The target is the bacterial hydrogenase assembly protein HupF.

Target sequence: MCLAVPGKIISITGEDPLMRSGKVSFGGVLKNVSLAYVPQAKVGDYAIIHVGFAISLIDEEEAQQTLDDLKKLAS

Starting nanobody, numbered sequentially along the chain: QVQLVESGGGLVQAGGSLRLSCAASGSISSIPGSGWYRQAPGKQRELVATITSRGITTYADSVKGRFTISRDNAKNTVYLQMNSLKPEDTAVYYCRHAIPRGSSPEDYWGQGTQVTVSS

Folding the sequences together gives this model.
């Protein structure tokens, strides 16, 4: 089972929508991911990360709910 | 191991239409995004339009309302419908597919197809 954890986009590099990358804060760890699936992404957005890609955007409320749900599973 | 095949370019009168297509074949897991770019003589290559696997599109201001990008996910093909063509649309048009390789996308380009719009 693959658990998807939201990350917060803290910076975006590149101007081309197909090749943009973002640094994403994920549990206190920064990861550099491709934004090719989500060219509309902006700094401050939350994204679902899978294997080096941001595959979808979620709002802050849904990101907090996902993190809360993951804490329940980890306990 | 990925091949891109472009078609649909040519000579057309101003006000006319052309439809470009670009099929990707080979070892392809997914195509997060695809796009069309163009380069006129003596100018830098510029973005024309992009489309994601979920249908999110972007367009250059100079083509908005005249060009439509679309894709057929089953055929791994991206299209550019070009209407109301102007002489300033004359350029070599390149297709591009972003295709995952491991944890990052690889960038695949077509060889280009000439579009010439006569006045």
């Amino acid at each position: 089972m693959c658990l998807a954890v939201p990350g917060k986009i803290i910076s975006i590099t590149g101007e081309d929508p197909l090749m943009r990358s973002g640094k994403v804060s994920f549990g206190g760890v920064l990861k550099n991911v491709s934004l090719a699936y989500v060219p509309q992404a902006k700094v401050g957005d939350y994204a679902i990360i899978h294997v080096g890609f941001a595959i979808s955007l979620i709002d802050e409320e849904e990101a907090q709910q996902t993190l809360d749900d993951l804490k329940k599973l980890a306990s | 191991q990925v091949q891109l095949v472009e078609s649909g370019g040519g000579l057309v009168q101003a006000g006319g239409s052309l439809r470009l297509s670009c099929a990707a074949s080979g070892s392809i897991s997914s195509i997060p995004g695809s796009g069309w770019y163009r380069q006129a003589p003596g100018k830098q290559r510029e973005l024309v339009a992009t489309i994601t696997s979920r249908g999110i599109t972007t367009y250059a201001d100079s083509v908005k309302g005249r060009f439509t990008i679309s894709r057929d996910n089953a055929k791994n093909t991206v299209y550019l419908q070009m209407n109301s063509l102007k002489p300033e649309d004359t350029a070599v048009y390149y297709c591009r597919h972003a295709i995952p390789r491991g944890s990052s996308p690889e960038d695949y380009w077509g060889q280009g197809t000439q579009v010439t719009v006569s006045s």

All structures and binding outcomes here are computed, and none comes from an experiment.

## Position 96

Q: What does phenylalanine in place of the binder's Arg96, in CDR3, do?

A: Predicted binding is weaker than for the starting design, which remains the baseline. Arginine forms a salt bridge with target Asp16 and rests against Leu18. The mutant cannot be placed reliably, plausibly because an uncharged ring cannot pair with aspartate.

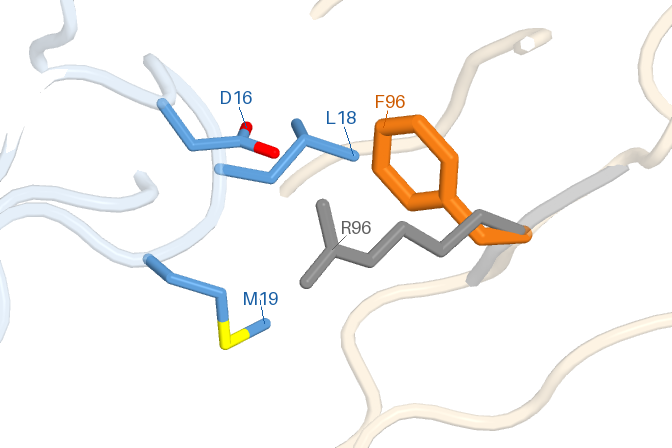
Phenylalanine (new, orange) replaces Arg96 (old, gray) in the earlier pose, near target Asp16, Leu18 and Met19 (blue). In every panel, a dashed line is a polar contact in that particular model; the text follows the consensus of the predictions, so the two can differ.

## Position 104

Q: How does glutamine in place of Ser104, in CDR3, fare?

A: Predicted affinity is essentially unchanged, so the baseline stays. Serine only grazes target Phe53 and glutamine makes no lasting contact, suggesting that little depends on this side chain.

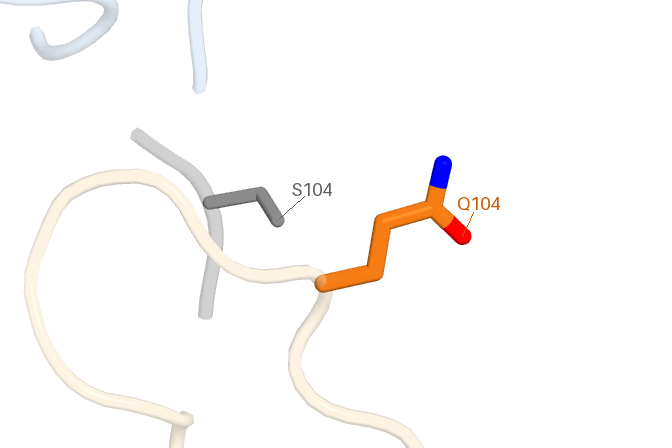
Glutamine and Ser104 are overlaid in the new pose, with no target residue close enough to draw.

## Position 31

Q: What follows from glycine in place of Ile31, in CDR1?

A: Predicted binding is stronger, and Gly31 joins the baseline. Isoleucine has no stable contact, whereas glycine brushes target Tyr37, and the backbone of binder Ser30 gains a hydrogen bond to that tyrosine. Glycine's flexibility may help the loop settle there.

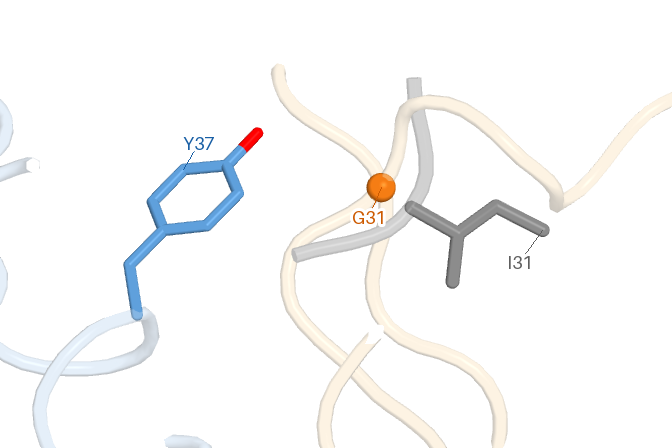
Glycine replaces Ile31 near target Tyr37.

## Positions 31 and 103

Q: What about leucines in place of both Gly31 and CDR3's Ser103?

A: The pair lowers predicted affinity and is dropped. Gly31 lightly touches target Tyr37, and Ser103 skims Val51, Gly52 and Phe53. The mutant has no dependable pose. Added bulk may be the trouble, but neither substitution can be singled out.

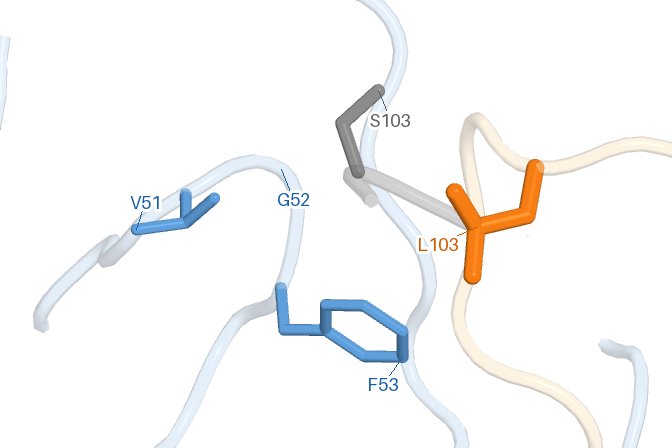
Leucine replaces Ser103 in the earlier pose, near target Val51, Gly52 and Phe53.

## Position 34

Q: Does threonine in place of the binder's Ser34, in CDR1, matter?

A: Predicted binding holds level, and serine stays. Both residues just reach target Leu18, so the extra methyl group seems to add little.

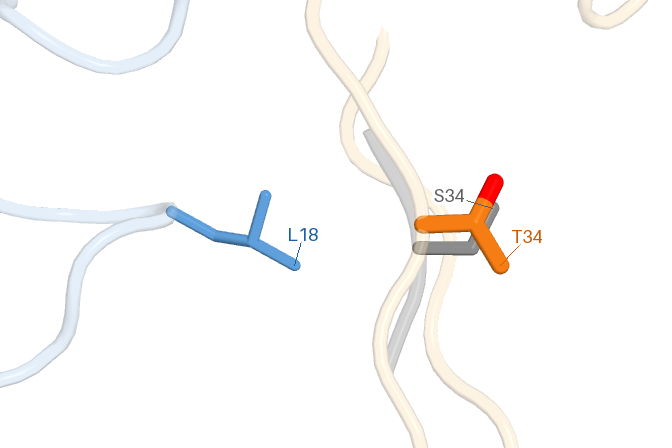
Threonine replaces binder Ser34 near target Leu18.

## Positions 31 and 96

Q: What happens with leucine in place of Gly31 and histidine in place of Arg96?

A: Predicted binding is much weaker, and neither is kept. In the baseline, Arg96 pairs with target Asp16 and lies against Met19, while Gly31 grazes Tyr37. The mutant's placement is uncertain. Shorter and mostly neutral, histidine would be a poor partner for Asp16, though leucine may share the blame.

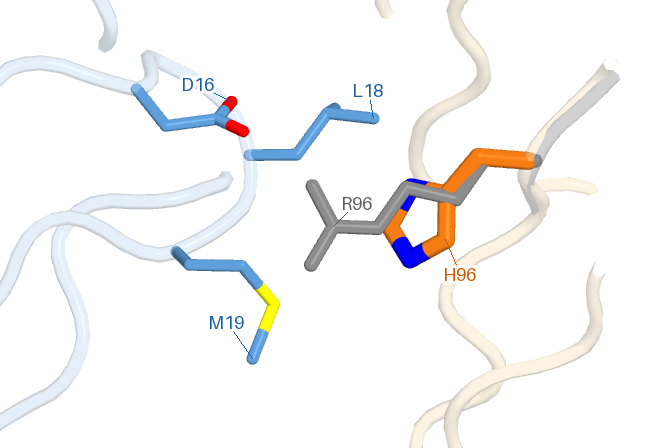
Histidine replaces Arg96 in the earlier pose, near target Asp16, Leu18 and Met19.

## Position 98

Q: What does valine in place of Ala98, in CDR3, bring?

A: Predicted affinity is higher, and Val98 enters the baseline. Alanine makes no consistent contact, but valine reaches target Leu18, probably burying more of that hydrophobic side chain. Binder Ser103 also settles against target Val51.

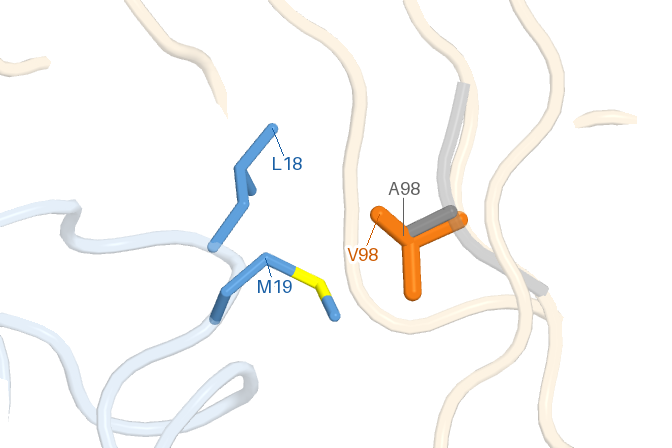
Valine replaces Ala98 near target Leu18 and Met19.

## Positions 30 and 50

Q: How do glycine in place of CDR1's Ser30 and proline in place of CDR2's Thr50 fare?

A: Predicted affinity is far lower, so the baseline stands. Ser30 has its backbone hydrogen bond to target Tyr37, and Thr50 sits against Pro17 and Leu18. No trustworthy pose emerges for the mutant. Proline could distort the strand and glycine could loosen the loop, but their effects cannot be separated.

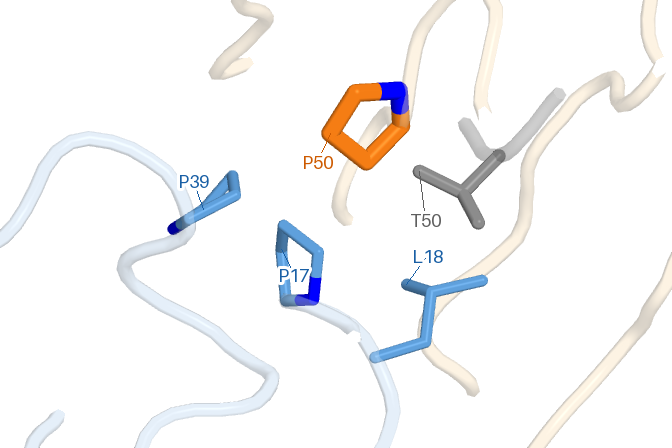
Proline replaces Thr50 near target Pro17, Leu18 and Pro39.

## Positions 31 and 103 revisited

Q: What about isoleucine in place of Gly31, with aspartate in place of Ser103?

A: Predicted binding is about the same, and the baseline is retained. Isoleucine loses the light touch on target Tyr37, while aspartate meets Val51 as serine does. Binder Ser30 gains a hydrogen bond to target Tyr37 and Arg96 reaches Leu18, but Thr50 leaves Pro17 and Ile56 leaves Pro39. These shifts may cancel, and glycine does not appear indispensable.

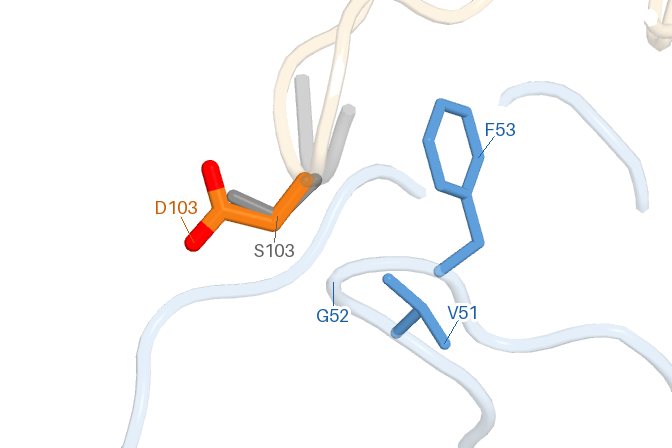
Aspartate replaces Ser103 near target Val51, Gly52 and Phe53.

## Position 50

Q: What does alanine in place of Thr50 do?

A: The mutant has weaker predicted binding and is set aside. Alanine keeps target Leu18 but loses Pro17. Binder Thr58 also loses Pro17, and Ile56 loses Pro39. The binder's own Tyr37 gains contact with target Leu18, apparently too little to make up for the smaller side chain.

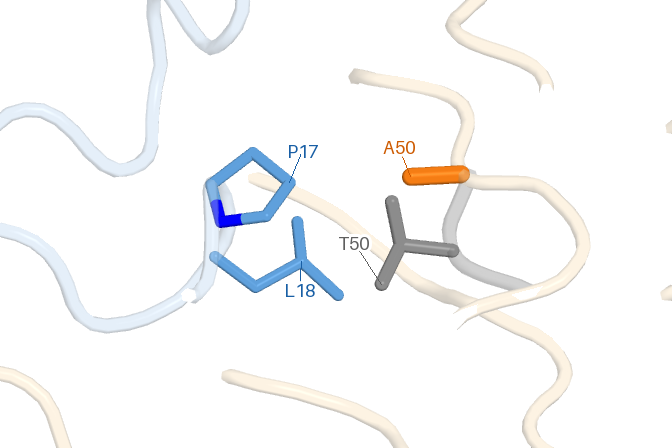
Alanine replaces Thr50 near target Pro17 and Leu18.

## Position 32

Q: How does valine in place of the binder's Pro32, in CDR1, fare?

A: Predicted affinity is lower, and the baseline is unchanged. Both residues lie against target Ala36 and Tyr37, so the contacts do not explain the drop.

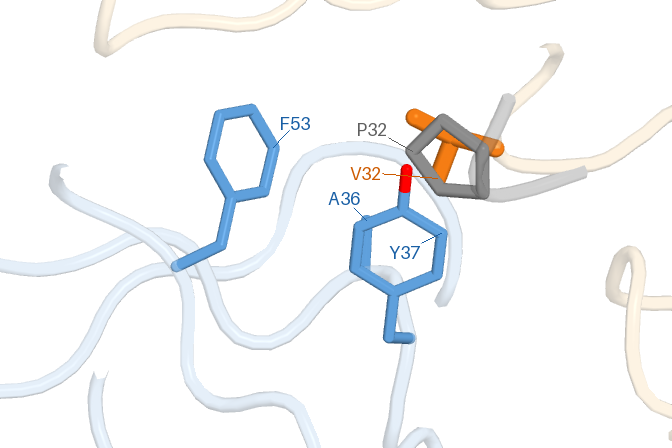
Valine replaces Pro32 near target Ala36, Tyr37 and Phe53.

## Positions 32 and 100

Q: What if valine in place of Pro32 comes with tryptophan in place of CDR3's Pro100?

A: Predicted binding is stronger, and both substitutions pass into the baseline. Pro100 meets only target Phe53, whereas tryptophan's broad ring spreads across Ser21, Asn32, Val33, Ser34 and Phe53. Position 32 moves from target Ala36 and Tyr37 to Leu18 and Phe53.

CDR2 shifts too: Thr52, Arg54 and Ile56 gain target Tyr37, while Thr50 leaves Pro17 and Thr52 leaves Pro39. In CDR3, Ser103 leaves target Val51. Since valine alone lowers predicted affinity, tryptophan probably drives the gain. Whether valine helps alongside it is untested.

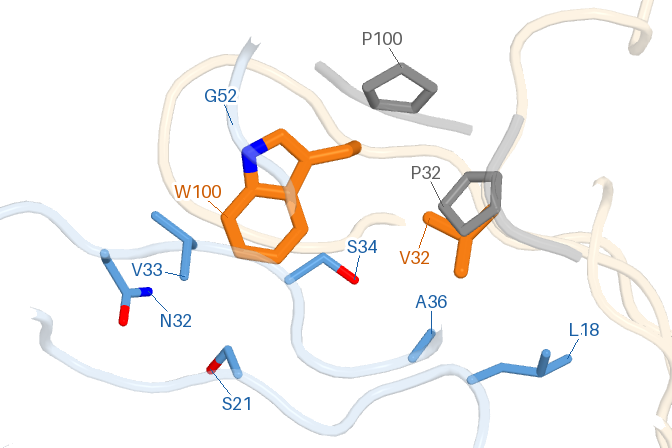
Tryptophan and valine overlay Pro100 and Pro32 in the new pose, near target Leu18, Ser21, Asn32, Val33, Ser34 and Ala36.

## Position 100

Q: What follows from tyrosine in place of Trp100?

A: Predicted binding is far weaker, so tryptophan stays. Tyrosine keeps target Ser34 and Phe53 but loses Ser21, Asn32 and Val33. Binder Val32 slips off Leu18, and Ser103 loses a backbone hydrogen bond to Asn32, although Ser53 gains a hydrogen bond to target Tyr37. A single ring seems too small for this surface.

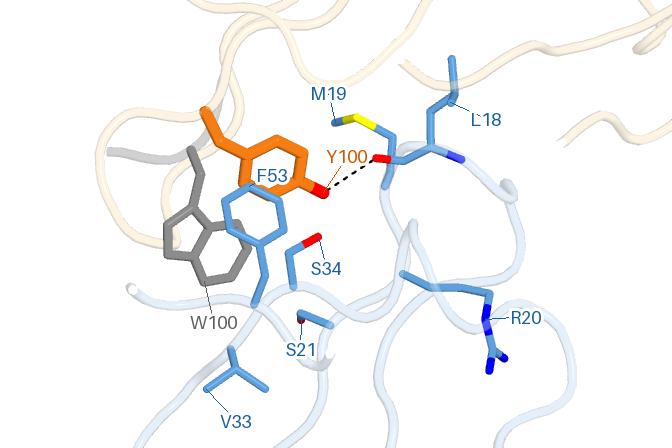
Tyrosine replaces Trp100 near target Ser21, Val33, Ser34 and Phe53.

## Position 103

Q: Does asparagine in place of Ser103 make a difference?

A: Predicted affinity hardly moves, and serine is kept. Either residue hydrogen-bonds to target Asn32 through its backbone, which may be why the side chain matters little here.

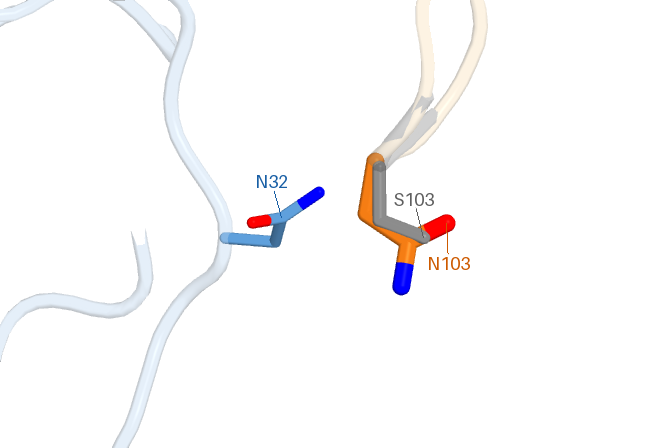
Asparagine replaces Ser103 near target Asn32.

## Positions 34 and 56

Q: What about leucine in place of binder Ser34, with valine in place of CDR2's Ile56?

A: Together they give much lower predicted affinity and are discarded. Leucine, like serine, only brushes target Leu18. The shorter valine keeps target Pro39 but loses Tyr37. Binder Thr52 and Thr58 gain Pro39, and Trp100 hydrogen-bonds to the backbone of Leu18. However, Trp100 loses Asn32 and Val33, and binder Val32 loses Leu18. Either substitution could be behind this apparently costly rearrangement.

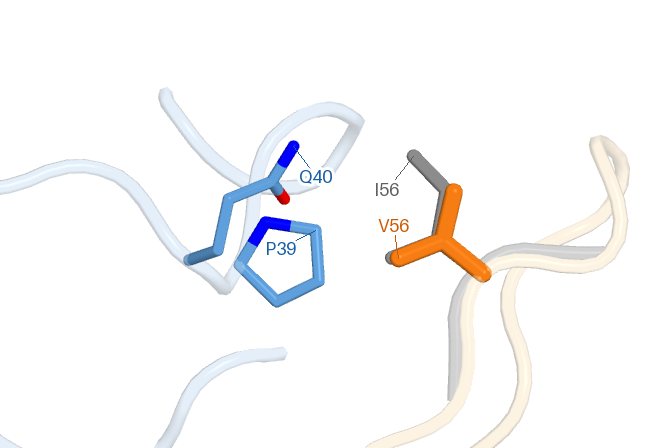
Valine overlays Ile56 in the new pose, near target Pro39 and Gln40.

## Position 105

Q: How does leucine in place of Pro105, in CDR3, fare?

A: Predicted binding is weaker, and proline remains. Both rest on target Met19, so the contacts offer no explanation. Proline's rigidity may help shape the loop.

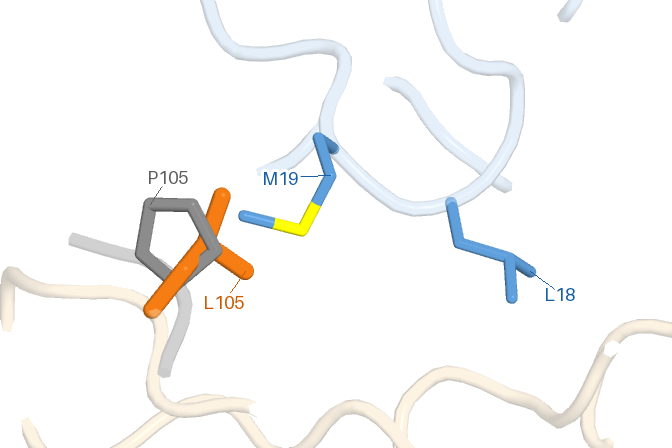
Leucine replaces Pro105 near target Leu18 and Met19.

## What HupF wants from a binder

The best design differs from the start by Gly31, Val32, Val98 and Trp100. Its predicted binding is much stronger, with moderate confidence in the modelled interface.

Final sequence: QVQLVESGGGLVQAGGSLRLSCAASGSISSGVGSGWYRQAPGKQRELVATITSRGITTYADSVKGRFTISRDNAKNTVYLQMNSLKPEDTAVYYCRHVIWRGSSPEDYWGQGTQVTVSS

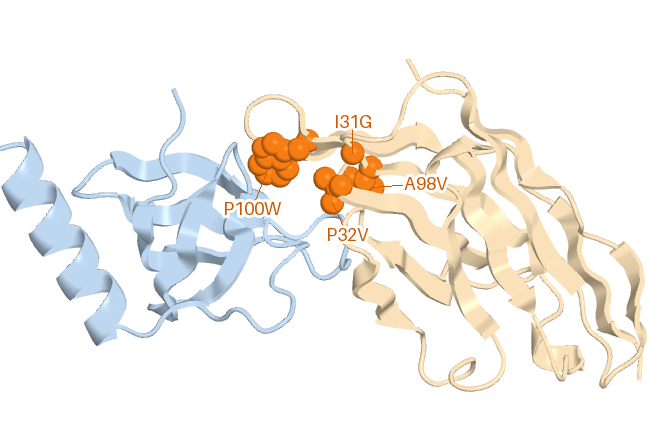
The final complex shows the target in pale blue, the binder in pale orange and the substituted side chains as orange spheres.

The predictions favor tryptophan at binder position 100, covering target Ser21, Asn32, Val33, Ser34 and Phe53, and arginine at 96, pairing with target Asp16. Around target Leu18 and Met19, they favor compact side chains: valine at 98, threonine at 50 and proline at 105. Valine at 32 is supported only in company with Trp100, and glycine at 31 helps in the setting where it is introduced.

The binder's framework Tyr37 also hydrogen-bonds to Asp16, Leu47 and Thr58 meet target Pro17, and CDR2 covers target Tyr37 and Pro39, though none of these roles is tested alone. Position 104 tolerates glutamine, 103 asparagine and 34 threonine.

The predictions argue against losing the positive charge at 96, shrinking the side chains at 100 or 50, putting leucine at 105, or combining leucine at 34 with valine at 56.